# Reading an antibody interface with a DUF2442 protein

The starting design is an antibody Fv set against a DUF2442 domain-containing protein from Selenomonadaceae.

Target: MRIHPIAVKPLSNYILSVTFSNGEHRHFDVKPYLDIPFFTPLKNMEEFKQVFVNDFTVEWKNGRDIAPHELYDGSVSAPTSV

Starting design: VH: QVQLQESGPGLVKPSETLSLTCTVSGGSISKSHYYWGWIRQPPGKGLEWIGSIYYIGSTVYNPSLKSRVTISVDTSKNQFSLKMNSMTAADTAVYYCAREEYYDYYGVNRLSSSIFAYWGQGTLVTVSS VL: QSALTQPPSVSGAPGQRVAISCTGSSANIGDENDVHWYQQLPRTAPKLLIYGNDQRASGVPDRFSGSQSGTSASLVITGLQPEDEADYFCQSGHSSYREDVFGTGTKVTVL

Binder residues carry H: (heavy) or L: (light) and are numbered sequentially along each chain; target residues have no prefix. All structures and binding changes here come from computation, not measurement.

CDR-H2 lies across the target's Phe38, Phe39 and the stretch from Asp65 to Glu70, with H:Tyr54 and H:Tyr55 hydrogen bonding to Asp65. CDR-H1 reaches Asp55, Phe56 and His69. H:Glu100 and L:Asp100 form salt bridges with Arg2.

Each variant is compared with the parent sequence, meaning the best design so far.

## Around the target's N-terminus

The first edit is L:Ser95 to Glu, at a CDR-L3 position without lasting target contact. It yields a binder predicted to grip about as firmly as the parent sequence, which is retained. The glutamate finds no partner either.

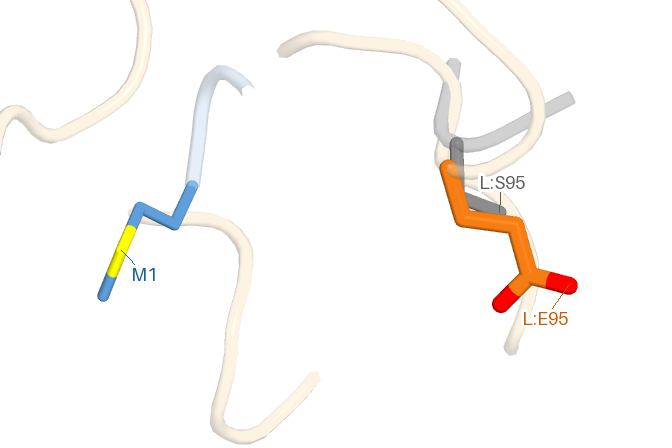
L:Ser95 to Glu near Met1, with the old side chain gray, the new one orange and target residues blue. Here and below, any dashes link polar atoms that lie close in one sampled model; a bond that most other predictions lack is treated as absent in the text.

Next, L:Glu32 to Gln neutralizes a CDR-L1 residue that grazes Met1. The predicted interaction is reinforced, and the edit is carried forward. The glutamine makes no stable contact, while H:Tyr102 gains His4, H:Ile56 loses Phe39 and H:Ser114 loses its bond to Arg2. These shifts do not readily explain the gain.

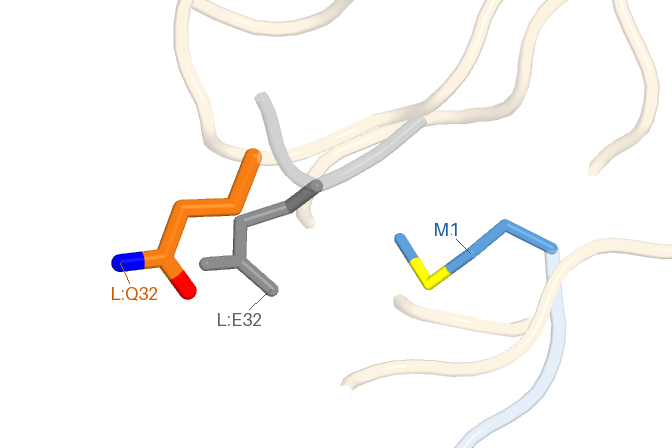
L:Glu32 to Gln beside Met1.

One variant combines H:Tyr34 to Leu, H:Asn109 to Thr and L:Asp100 to Ala. The old residues respectively brush Phe56, rest on Ile6 and pair with Arg2. It performs far worse in prediction and is dropped. No reliable placement emerges; losing the salt bridge may contribute, but the edits cannot be separated.

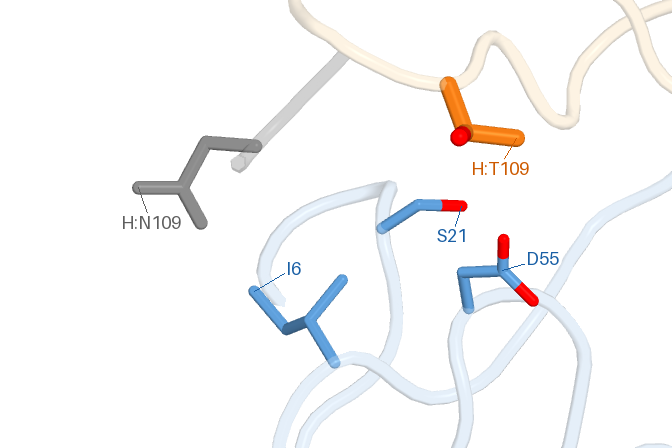
H:Asn109 to Thr, laid onto the parent's pose, with Ile6, Ser21 and Asp55.

## CDR-H2 and the light-chain rim

H:Ile56 to Trp, H:Val60 to Tyr and L:Gly93 to Trp enlarge residues that touch Phe38, His69 and, faintly, Met1. Under this variant, the modelled interaction is favoured, and all three edits enter the parent sequence. H:Trp56 spreads over Tyr33, Phe38, Phe39, Ile66 and Ala67 and hydrogen bonds to Asp65. H:Tyr60 keeps His69, and L:Trp93 lies against Arg2. Broad rings plausibly cover more of these surfaces, though the credit belongs to the set.

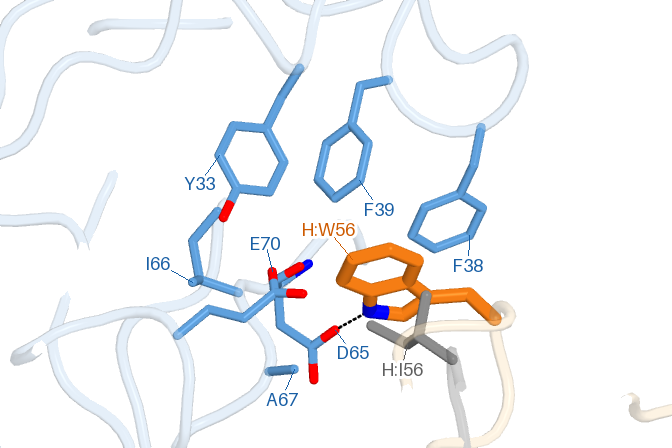
H:Ile56 to Trp among Tyr33, Phe38, Phe39, Asp65, Ile66, Ala67 and Glu70.

L:Arg98 to Leu replaces a side chain that lies against Asp73 and forms a salt bridge with it. The predicted grip is about as firm, so the parent sequence stands. Leucine only skims Asp73, suggesting that this charge pair adds little.

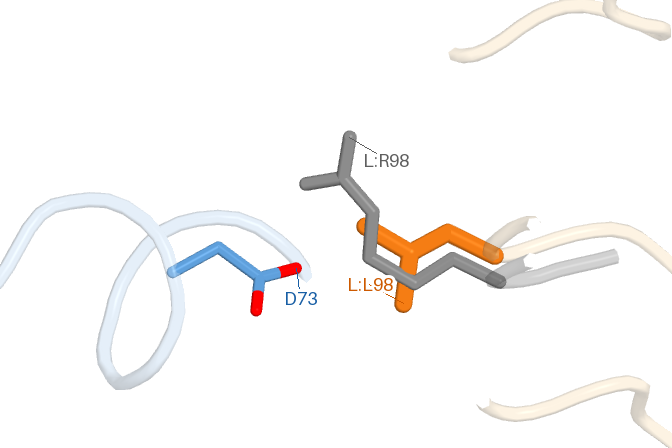
L:Arg98 to Leu beside Asp73.

The next variant joins H:Tyr54 to Lys, H:Thr59 to Asp and L:Arg98 to Val. The tyrosine contacts Phe56, Asp65, Ala67 and Pro68, the threonine has a backbone hydrogen bond with His69, and the arginine pairs with Asp73. The computed interaction is severely undermined, and the edits are discarded. The binder cannot be placed with confidence. Losing the well-packed tyrosine is a plausible but unisolated cause.

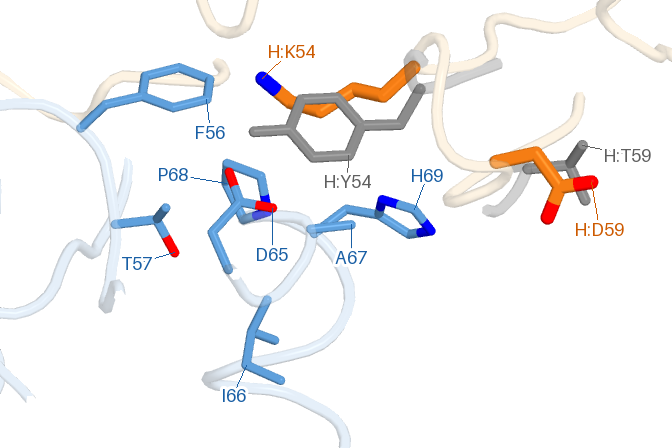
H:Tyr54 to Lys and H:Thr59 to Asp, overlaid on the parent's pose, with Phe56, Thr57 and Asp65 through His69.

H:Tyr55 to Phe removes the hydroxyl from a residue that touches Phe38 and hydrogen bonds to Asp65. This variant is predicted to perform worse and is set aside. The ring keeps Phe38 but loses Asp65, and H:Trp56 loses its bond to that residue's backbone. The hydroxyl appears to support a local polar network.

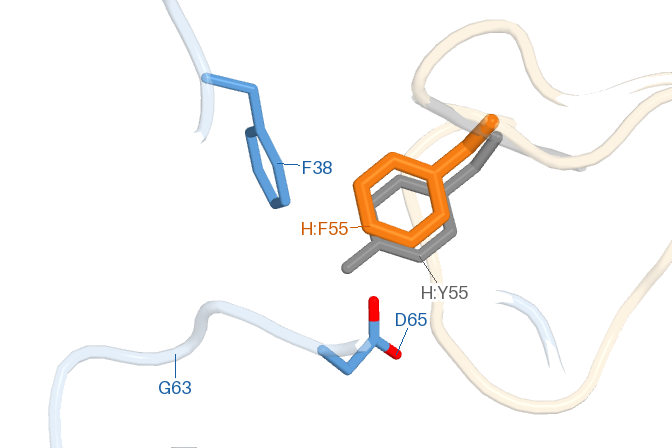
H:Tyr55 to Phe with Phe38, Gly63 and Asp65.

L:Asp31 to Leu alters a CDR-L1 residue whose backbone hydrogen bonds to that of Met1. Binding is expected to be essentially unaffected, and the parent sequence stays. Leucine has no persistent contact, so that bond seems dispensable.

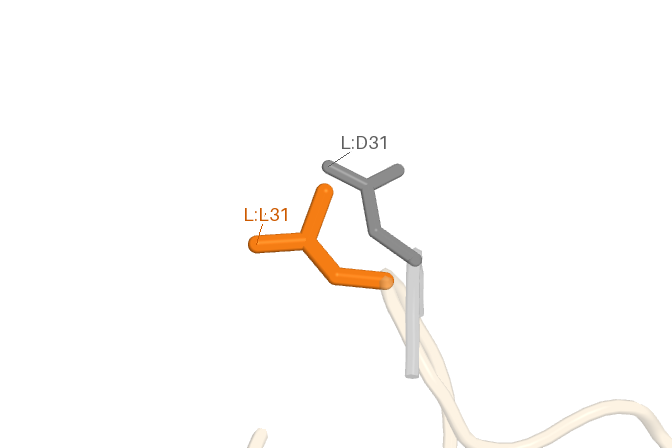
L:Asp31 to Leu, with no target residue near enough to draw.

H:Tyr60 to Trp, L:Asp31 to Gln and L:Arg98 to Tyr change residues contacting His69, Met1 and Asp73. They yield a weaker predicted grip and are not kept. H:Trp60 reaches both Arg2 and His69, and L:Tyr98 rests on Asp73 without a salt bridge. L:Gln31 loses Met1, and H:Trp56 loses Ile66. Since both light-chain positions tolerate leucine, the bulkier H:Trp60 is a suspect, though untested alone.

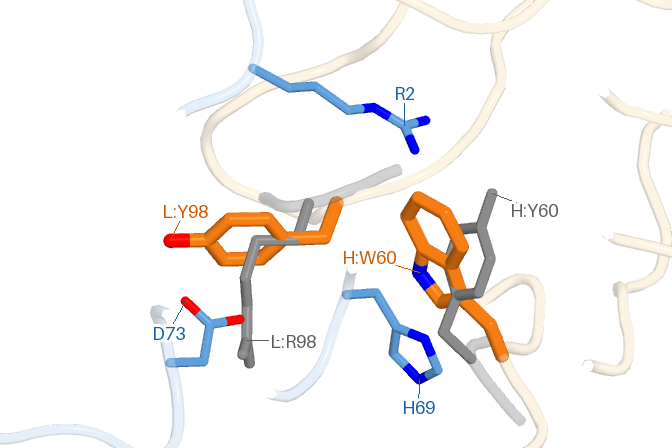
H:Tyr60 to Trp and L:Arg98 to Tyr with Arg2, His69 and Asp73.

## The heavy chain around Asp65, Phe56 and Arg2

H:Tyr55 to Glu revisits the residue that bridges Phe38 and Asp65. Due to this edit, the modelled interaction is undermined, and the tyrosine stays. Glutamate gives up Phe38 and brings negative charge close to Asp65, probably causing repulsion. Like phenylalanine, it cannot donate the tyrosine's hydrogen bond.

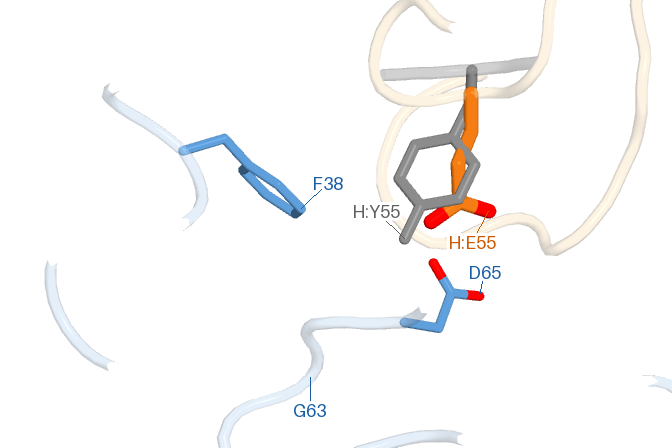
H:Tyr55 to Glu with Phe38, Gly63 and Asp65.

Next come H:His33 to Lys, H:Trp56 to Asn and H:Ser113 to Asp. The histidine contacts Asp55 and Phe56, the tryptophan covers the Phe38 patch and bonds to Asp65, and the serine has no regular partner. The variant fares far worse in prediction and is dropped. H:Lys33 forms a salt bridge with Asp55, H:Asn56 bonds to Glu70, and H:Asp113 bonds to the Met1 backbone. These polar gains apparently cannot replace the tryptophan's packing.

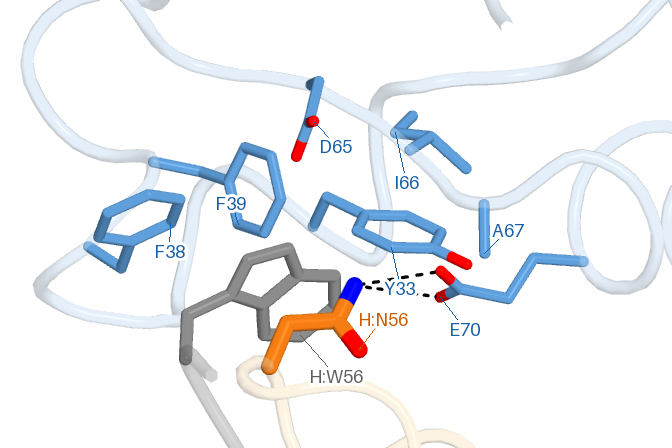
H:Trp56 to Asn among Tyr33, Phe38, Phe39, Asp65, Ile66, Ala67 and Glu70.

Another variant carries H:Tyr35 to Phe, H:Tyr54 to Arg and H:Ser114 to Gly. H:Tyr35 rests on Pro68 and bonds to His69, H:Tyr54 bonds to Asp65 beside Phe56, and the serine grazes Arg2. Predicted binding is strongly disfavoured, and the parent sequence remains. No dependable binding arrangement is found, perhaps because both tyrosines lose their hydroxyls at once.

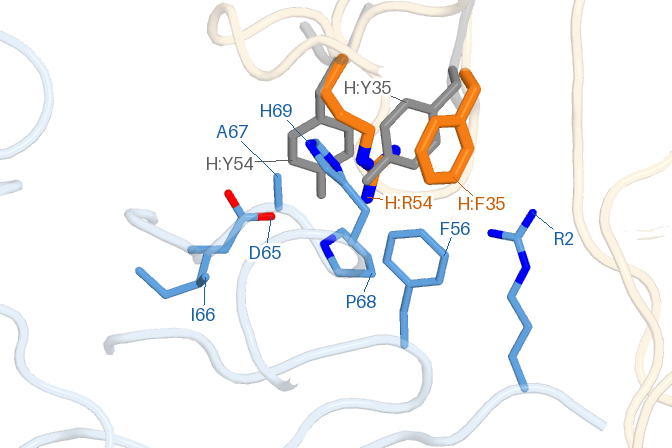
H:Tyr54 to Arg and H:Tyr35 to Phe, overlaid on the parent's pose, with Arg2, Phe56 and Asp65 through His69.

H:Ser114 to Tyr enlarges that CDR-H3 residue at the edge of Arg2. It yields a binder predicted to grip more firmly and joins the parent sequence. The ring lies against Arg2, whose flat, charged end suits aromatic partners. This probably helps, although several CDR-H1 and CDR-H2 contacts also shift.

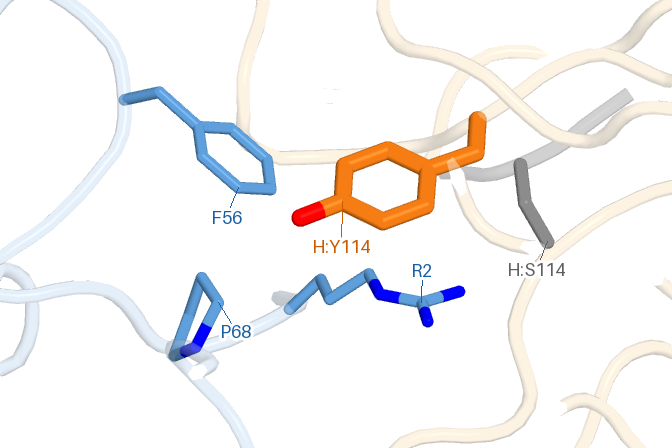
H:Ser114 to Tyr with Arg2, Phe56 and Pro68.

H:Tyr54 to Phe alters the residue that sits against Phe56, Asp65 and Ala67 and hydrogen bonds to Asp65. The computed interaction is greatly undermined, so the tyrosine is retained. Phenylalanine keeps the packing but not the bond, and H:Trp56 loses Ile66 and a bond to Asp65. The hydroxyl therefore seems central, consistent with the lysine and arginine variants.

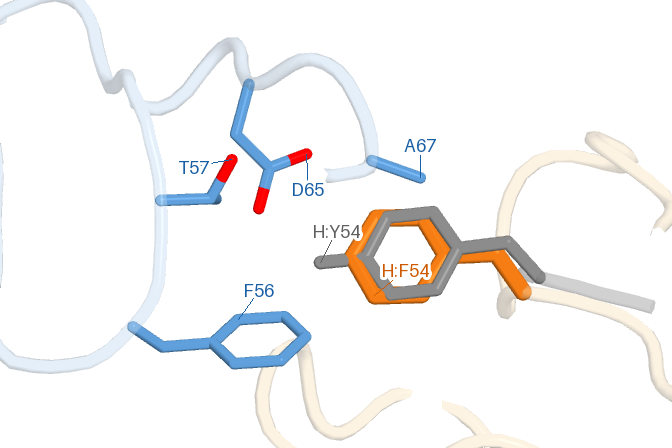
H:Tyr54 to Phe with Phe56, Thr57, Asp65 and Ala67.

H:His33 to Lys and H:Trp56 to Asn return, now with L:Asp31 to Ala. The old residues contact Asp55 and Phe56, the Phe38 patch and Asp65, and the Met1 backbone, respectively. Predicted performance is far worse, and the edits are discarded. Lysine again pairs with Asp55, alanine loses Met1, and asparagine keeps only Phe38 and the Asp65 backbone. Lost tryptophan packing is the likely cost, but the lysine accompanies it both times.

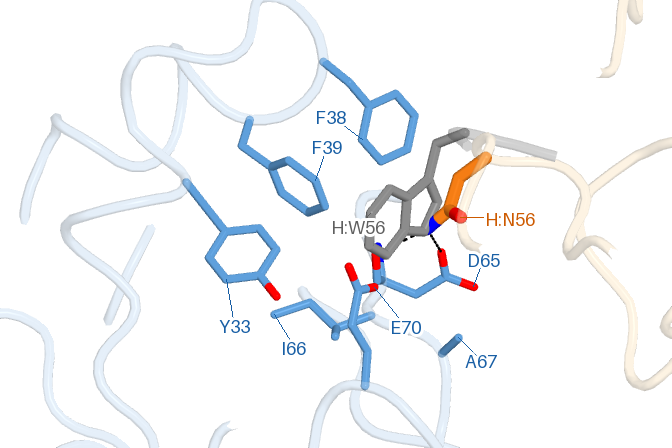
H:Trp56 to Asn with Tyr33, Phe38, Phe39, Asp65, Ile66, Ala67 and Glu70.

## The whole interface

The best design carries L:Glu32 to Gln, H:Ile56 to Trp, H:Val60 to Tyr, L:Gly93 to Trp and H:Ser114 to Tyr. It is predicted to bind far better than the start, with a confidently modelled interface.

Final design: VH: QVQLQESGPGLVKPSETLSLTCTVSGGSISKSHYYWGWIRQPPGKGLEWIGSIYYWGSTYYNPSLKSRVTISVDTSKNQFSLKMNSMTAADTAVYYCAREEYYDYYGVNRLSSYIFAYWGQGTLVTVSS VL: QSALTQPPSVSGAPGQRVAISCTGSSANIGDQNDVHWYQQLPRTAPKLLIYGNDQRASGVPDRFSGSQSGTSASLVITGLQPEDEADYFCQSWHSSYREDVFGTGTKVTVL

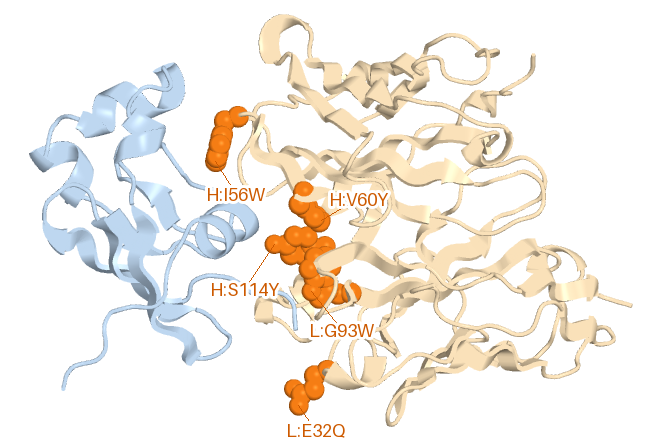
The final complex, with the target pale blue, the binder pale orange and side chains that differ from the start as orange spheres.

The predictions favour tyrosines that pack while donating hydrogen bonds to Asp65, at H:55 and especially H:54. They favour an aromatic ring at H:114 against Arg2 and, as a group, tryptophan at H:56 over the Phe38 patch, tyrosine at H:60 by His69 and tryptophan at L:93 by Arg2. Glutamine is preferred to glutamate at L:32, while L:31, L:95 and L:98 tolerate some change. The models argue against removing the hydroxyls that meet Asp65, placing an acid beside it at H:55, or trading broad aromatic packing for scattered polar contacts.